# A Nanobody at the Surface of a Carrier Domain

A tryptophan near the start of the target chain was the most distinctive residue of this site, a large aromatic ring among mostly smaller side chains. The target was a carrier domain-containing protein from the FCB group of bacteria, and the binder was a nanobody of 112 residues. All structures and outcomes described here came from computation, and none was confirmed by experiment.

Target sequence: MATGTWEKLRMLVSKQFSIHQRHIKPDTNIYADLGADELDILNLSIRVEETFNIHIPNEKLATLRGRAEGIVALIATLSCEQRPARTLGTLNSQGK

Starting nanobody: EVQLVESGGGLVQAGGSLRLSCVASGITISDSVMAWYRQPPGNERDWVATIVFDVKMYADSVKGRFTVSRDNAKNTLYLQMNSLEPEDTATYYCWDDEHDIWGQGTLVTVSS

Here is the predicted structure of the unmutated complex.
Amino acid sequence: MATGTWEKLRMLVSKQFSIHQRHIKPDTNIYADLGADELDILNLSIRVEETFNIHIPNEKLATLRGRAEGIVALIATLSCEQRPARTLGTLNSQGK
Amino acid sequence: EVQLVESGGGLVQAGGSLRLSCVASGITISDSVMAWYRQPPGNERDWVATIVFDVKMYADSVKGRFTVSRDNAKNTLYLQMNSLEPEDTATYYCWDDEHDIWGQGTLVTVSS
């Protein structure tokens, strides 16, 4: 069963805030709706960087205080920018 | 049986427009992260645009000229390309994050 970026983010948020994944919607704001403080945001950023093997530039950290859909978009974009294109392009369908 | 099929490529003059389609089968795209990439002749595959729910992100080289969208009822991802330049010549691929699959690509050639 495949597990994409959105589902992985929901798992991270669910674990950190002890809330069931089904309560985490695209419009969920982890700061305002889940009561995250700045330490929670920093911890989440570390877990995101480790899980997705990315670096979040300091100027992008404010995105983590926003809506979950914005966070997953940031993660997906950084993953696409920072991962070698050959890794994405050599999986099965093109590597023959 | 999971498949992505791109279409809509072709030859177009600089300044022209094309709309690419990516039809998904065997999966539902509505909640997935999806992206467009392109591979210019003789170069590596470059990221073009990403869509997550209603959030759209673009590479700097295409901002203001390209628009990504999707029609969940048709299970189809689109890339509207306007003000095309010869540097946009490439094979364009759609990608689905959840399953990590690619389409076979559609060639866009932009002539001077």

Residues are numbered sequentially along each chain, with no antibody numbering scheme. Beyond the target's W6, the site ran along a helical face from E69 to E81 and into a C-terminal loop. Each round altered the reference, meaning the best design up to that point, and was compared with it.

## The helical surfaces

The first round changed the binder's D to N at position 97, in CDR3: predicted binding deteriorated sharply versus the reference. The aspartate had rested against the target's G4 and T5, forming hydrogen bonds with T5 that included its backbone. With asparagine, the complex could not be modelled reliably. The two side chains are almost the same size, so the lost charge was a likely cause. T5 lay at the start of a helix, where exposed backbone NH groups often welcome a carboxylate. The aspartate stayed.

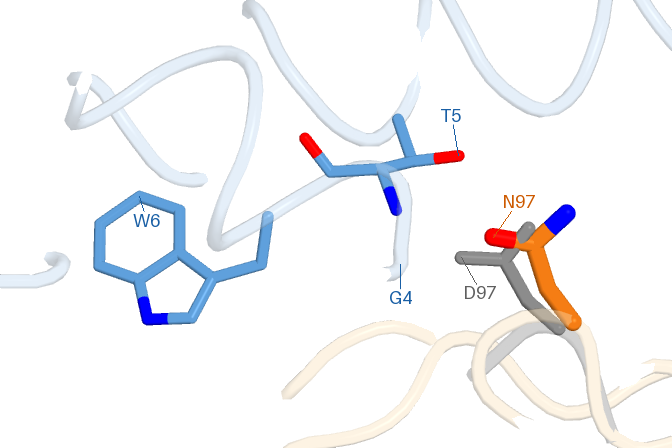
D to N at position 97, laid onto the earlier design's pose near G4, T5 and W6, with the old side chain gray, the new one orange and target residues blue. These views use one predicted model apiece and draw its polar contacts as dashes; the text goes by what most predictions agree on, which may be fewer bonds.

For predicted binding to the target, the next substitution, T to F at position 50 in CDR2, was inconsequential. Threonine had only grazed the target's A76, T77 and C80, whereas phenylalanine lay firmly against them. However, the nanobody moved on the surface, and its V55 lost contact with the target's A73. The gain and the loss may have cancelled, and the reference was unchanged.

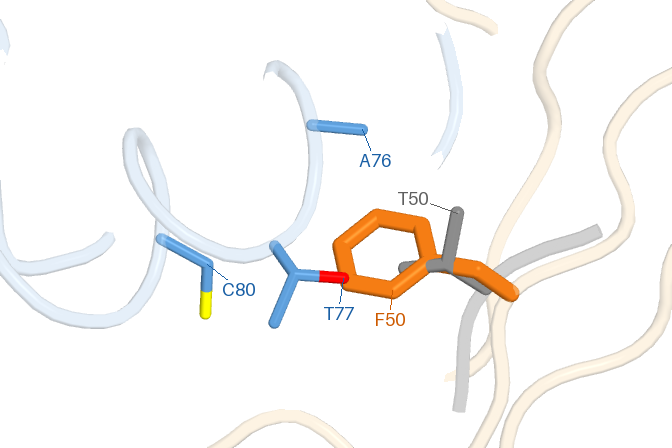
T to F at position 50, beside the target's A76, T77 and C80.

Changing V to A at position 52, also in CDR2, was predicted to improve binding. Valine had touched the target's V72 and A73. Alanine kept only A73, but the binder's neighbouring F53 now reached V72. Trimming the branched side chain apparently made room for the ring to settle against the helix. This design became the reference.

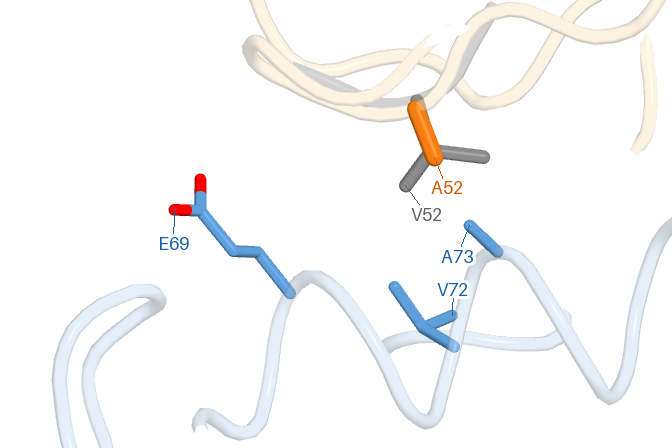
V to A at position 52, with the target's E69, V72 and A73.

The following round changed F to V at position 53: predicted binding fell far below that of the reference. The phenylalanine had spanned the target's W6, P26, E69 and V72, bridging parts of the chain that are distant in sequence. The valine variant gave no dependable binding geometry. Although hydrophobic, valine probably lacked the reach and flat surface to cover this patch, and it was discarded.

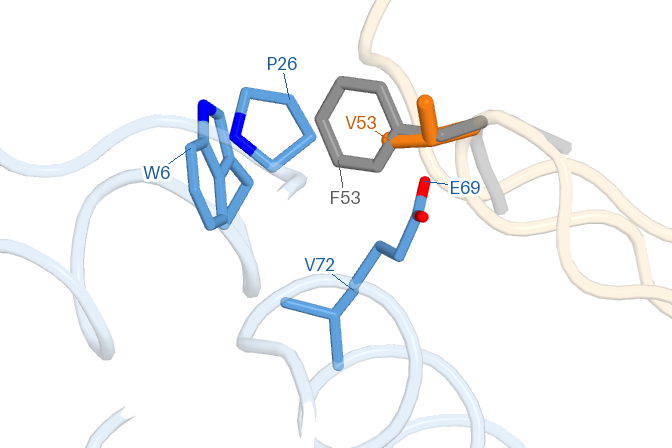
V in place of F at position 53, among the target's W6, P26, E69 and V72.

## CDR1 and CDR2

Two CDR1 substitutions came together, T to I at position 28 and S to K at position 32, and for predicted binding the pair was beneficial. Neither position made a lasting contact with the target before or after. Elsewhere, the binder's D100 gained a salt bridge to the target's R83. An indirect effect on loop shape or orientation was possible, but the local contacts offered no explanation, and neither substitution could be credited alone. Both were carried forward.

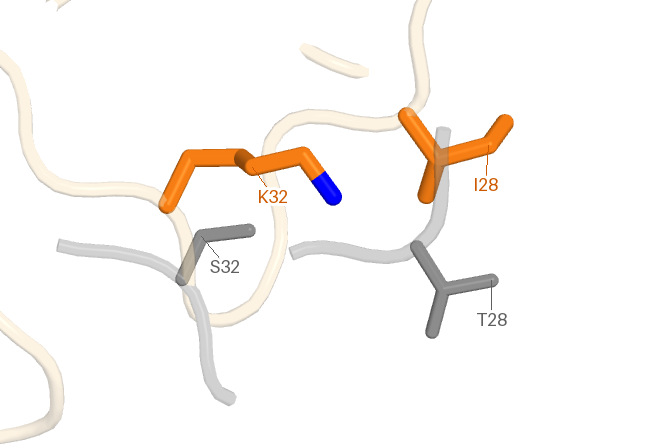
S to K at position 32 and T to I at position 28, with no target residue near enough to be drawn.

Replacing D with S at position 54 in CDR2 had essentially no effect on predicted binding. The aspartate had sat close to the target's E69, placing like charges together. Serine removed that pairing and formed hydrogen bonds to E69, including one through the backbone. The chemistry looked more complementary, yet brought no clear advantage, perhaps because water had already screened the repulsion. The reference kept its aspartate.

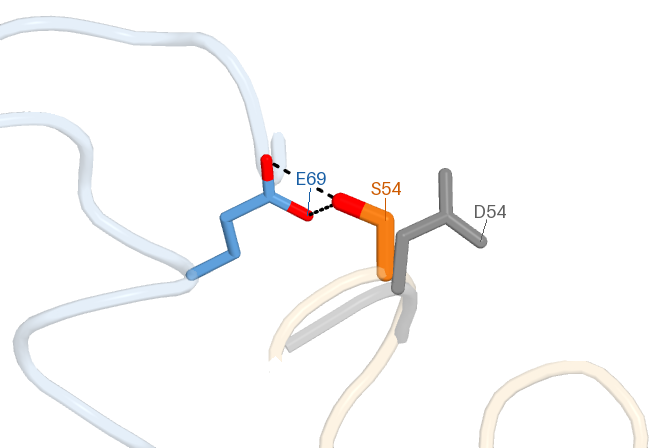
D to S at position 54, next to the target's E69.

The next round combined F to L at position 53 with D to E at position 97: predicted binding deteriorated greatly. No reliable complex emerged to compare with the old contacts, those of F53 around the target's W6 and of D97 at the target's T5. Each replacement preserved a general character, hydrophobic or acidic, while altering shape. This round could not divide the loss between them, and neither was kept.

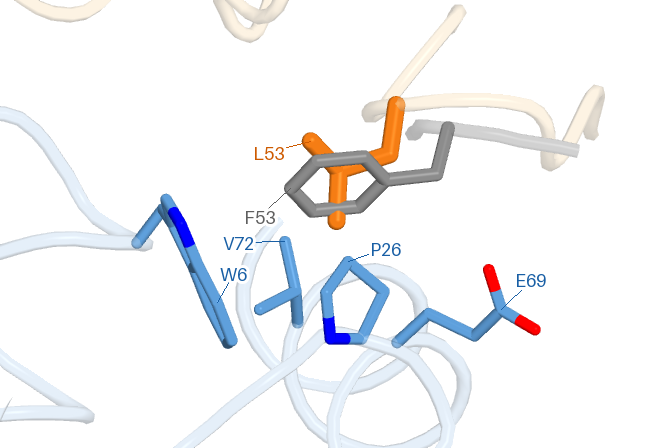
F to L at position 53, shown with the target's W6, P26, E69 and V72.

For predicted binding, changing S to R at position 30 in CDR1 was beneficial. Like the serine before it, the arginine had no persistent contact with the target, so the contacts left the gain unexplained. The substitution joined the reference.

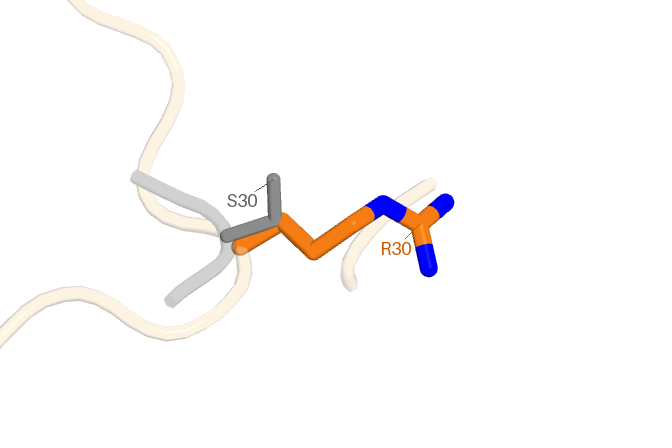
S to R at position 30, with no target residue within drawing range.

## CDR3 and the surroundings of the target's W6

Changing D to Q at position 97 was predicted to weaken binding severely. The aspartate's hydrogen bonds to the target's T5 gave way to a complex too uncertain to interpret. Glutamine is neutral, like asparagine, and also longer. The result strengthened the inference that hydrogen-bonding ability alone was insufficient here, and D97 remained.

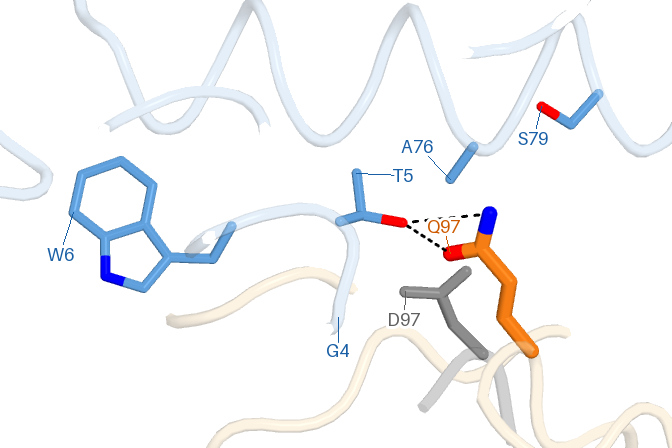
D to Q at position 97, with the target's G4, T5, W6, A76 and S79.

Next came I to M at position 101 in CDR3: predicted binding held steady versus the reference. Neither side chain engaged the target consistently. In CDR2, the binder's V55 picked up the target's G70 and its M57 picked up the target's L74, but these additions brought no evident benefit. The isoleucine was retained.

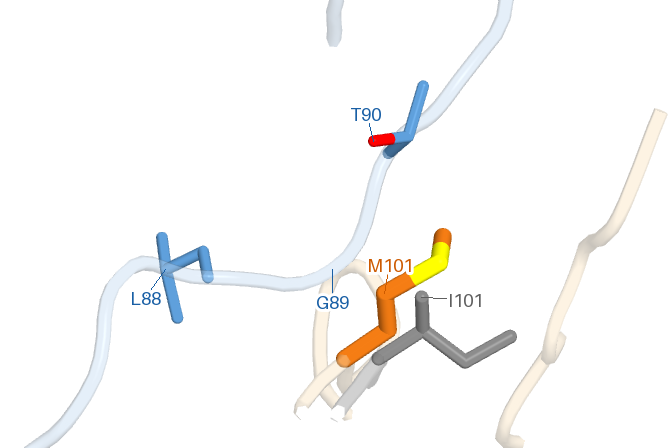
I to M at position 101, near the target's L88, G89 and T90.

For predicted binding, pairing A to L at position 35 with F to R at position 53 was very harmful. Leucine pressed against the target's C80, which alanine had only brushed. Arginine kept contact with the target's P26 and E69 but gave up W6 and V72.

The nanobody also settled differently. Its T50, V55 and M57 gained contacts with the target's A73, G70 and L74, respectively, while its Y37 and W95 left the target's C80 and its E44 left A85. Crowding at C80, poorer coverage of W6, or both could have been responsible. The pair was dropped.

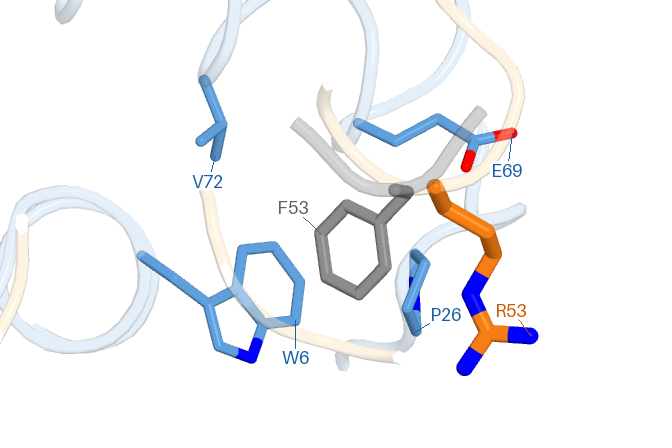
F to R at position 53, in the variant also carrying L35, with the target's W6, P26, E69 and V72.

On its own, D to E at position 97 was predicted to weaken binding. Glutamate preserved the hydrogen bonds to the target's T5 but lost the close fit against G4 and T5. The binder's D100 switched its salt bridge from the target's R83 to R86, and the CDR2 contacts with the target's G70 and L74 appeared again. This loss was smaller than those with the neutral amides, suggesting that charge mattered and that the extra methylene spoiled the fit. It also hinted that L53 had contributed to the larger loss in the earlier pair. The reference stood.

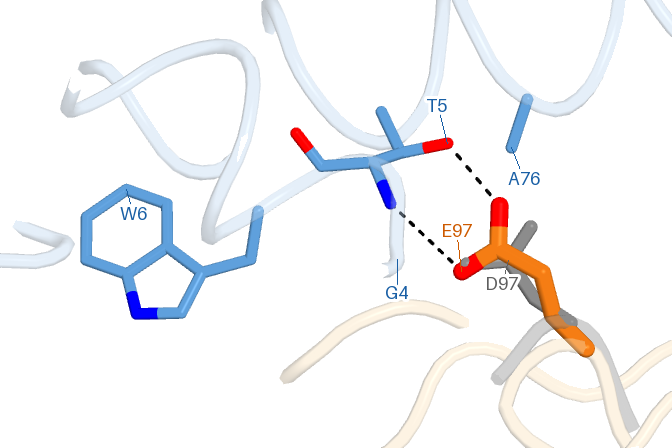
D to E at position 97, alongside the target's G4, T5, W6 and A76.

Another round changed only F to R at position 53: predicted binding deteriorated steeply. Where phenylalanine had covered the target's W6, P26, E69 and V72, arginine yielded no trustworthy arrangement. It could therefore cause a large loss without L35. Despite the nearby acid, a flexible cation seemed ill suited to this largely nonpolar patch, and it was set aside.

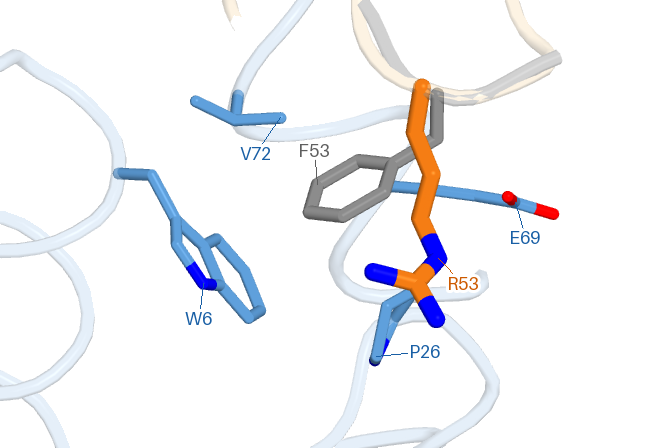
F to R at position 53, laid onto the earlier design's pose by the target's W6, P26, E69 and V72.

For predicted binding, F to Y at position 53 together with E to T at position 98 was strongly harmful. Tyrosine still lay against the target's W6, P26 and E69 and added a hydrogen bond to W6, but it lost V72. In CDR3, threonine rested on the target's A2, whereas glutamate had skimmed A2, T3 and G4. The tyrosine hydroxyl may have drawn the ring away from V72, although neither substitution was tested alone. Neither was adopted.

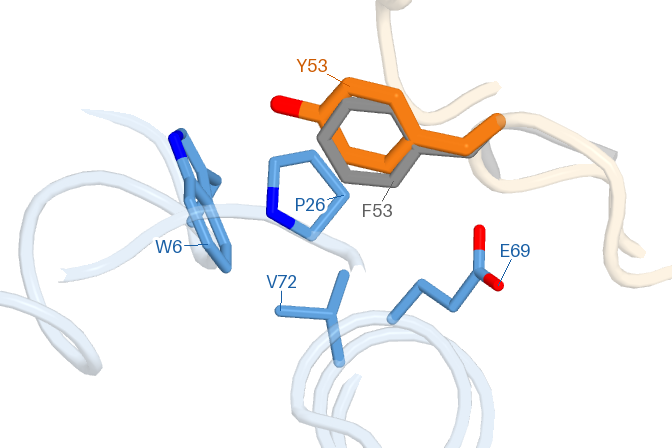
F to Y at position 53, with the target's W6, P26, E69 and V72 around it.

Exchanging D for L at position 97 was predicted to weaken binding greatly. Leucine, whose side chain cannot form hydrogen bonds, left the target's G4 and T5 and lay against A76 and C80 instead. The binder's E98 gained a contact with the target's G4. The new nonpolar contacts apparently could not replace the polar attachment at T5, and the aspartate was kept.

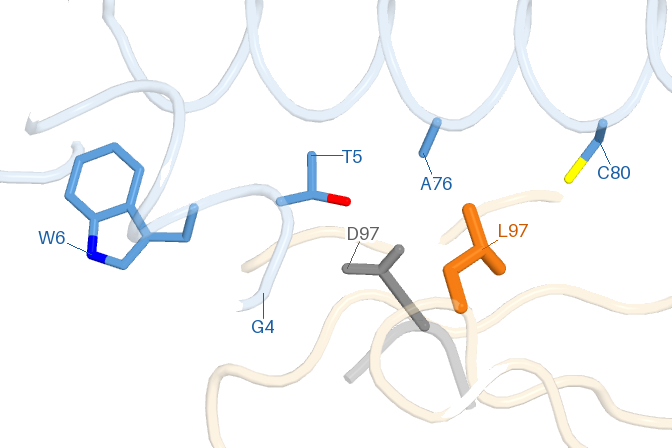
D to L at position 97, with the target's G4, T5, W6, A76 and C80.

## The target's C-terminal loop

In CDR3, D was changed to I at position 100: predicted binding deteriorated versus the reference. The salt bridge to the target's R83 disappeared, and isoleucine made only glancing contact with the target's T90. The nanobody shifted, losing both its E44 contact with the target's A85 and its T50 hydrogen bond to the target's T77. The charge pair may thus have helped to hold the wider interface in register. The substitution was not carried forward.

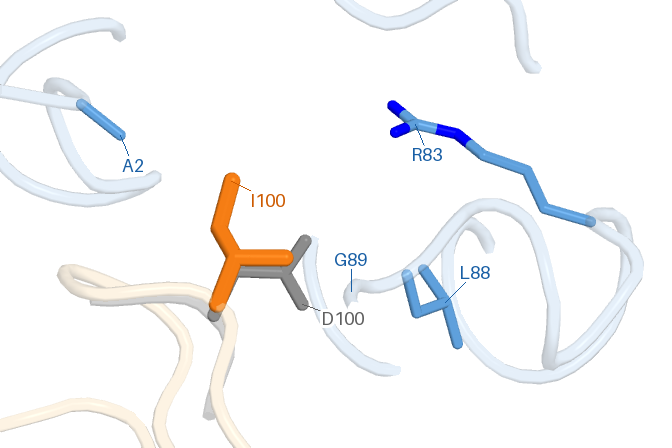
D to I at position 100, with the target's A2, R83, L88 and G89.

## The interface as a whole

The best design was the reference established by S to R at position 30. It also carried V to A at position 52, T to I at position 28 and S to K at position 32. Its predicted binding was far better than that of the starting nanobody, and its interface was modelled with confidence.

Final nanobody: EVQLVESGGGLVQAGGSLRLSCVASGIIIRDKVMAWYRQPPGNERDWVATIAFDVKMYADSVKGRFTVSRDNAKNTLYLQMNSLEPEDTATYYCWDDEHDIWGQGTLVTVSS

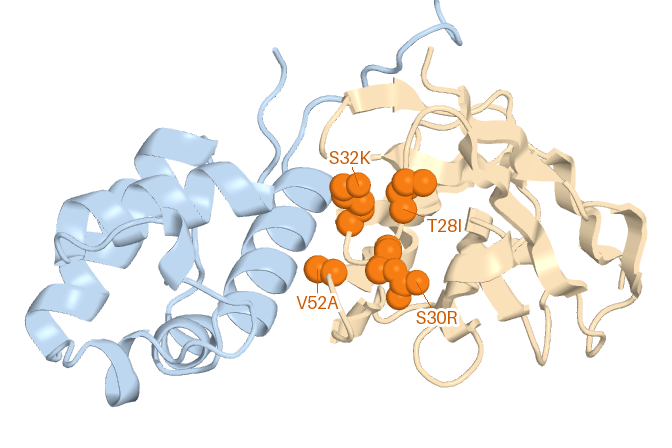
The whole final complex, with the target pale blue, the binder pale orange and the side chains that differ from the start shown as orange spheres.

## What the target wants from a binder

The predictions favored phenylalanine at binder position 53, covering the target's W6, P26, E69 and V72, with a small alanine beside it at position 52. At position 97 they favored a short, negatively charged aspartate against the target's T5. An acid at position 100, paired with the target's R83, was also preferred. I28, R30 and K32 in CDR1 accompanied predicted gains, though without direct contacts to explain them.

Around these positions, the binder's V55 and M57 lay along the target's helix near A73, and its T50 formed a hydrogen bond to T77. Its Y37, W47 and W95 gathered around the target's C80, while its E44 and W102 met the target's A85 and L88. Among these supporting residues, only T50 was varied.

The predictions argued against neutral or longer side chains at position 97, a smaller or charged residue at position 53, and a hydrophobic replacement at position 100. Even leucine and tyrosine at position 53 fared badly, although each was tried only in a pair. Added bulk at position 50, serine at position 54 and methionine at position 101 offered no clear predicted gain, showing that extra contacts alone were a poor guide on this surface.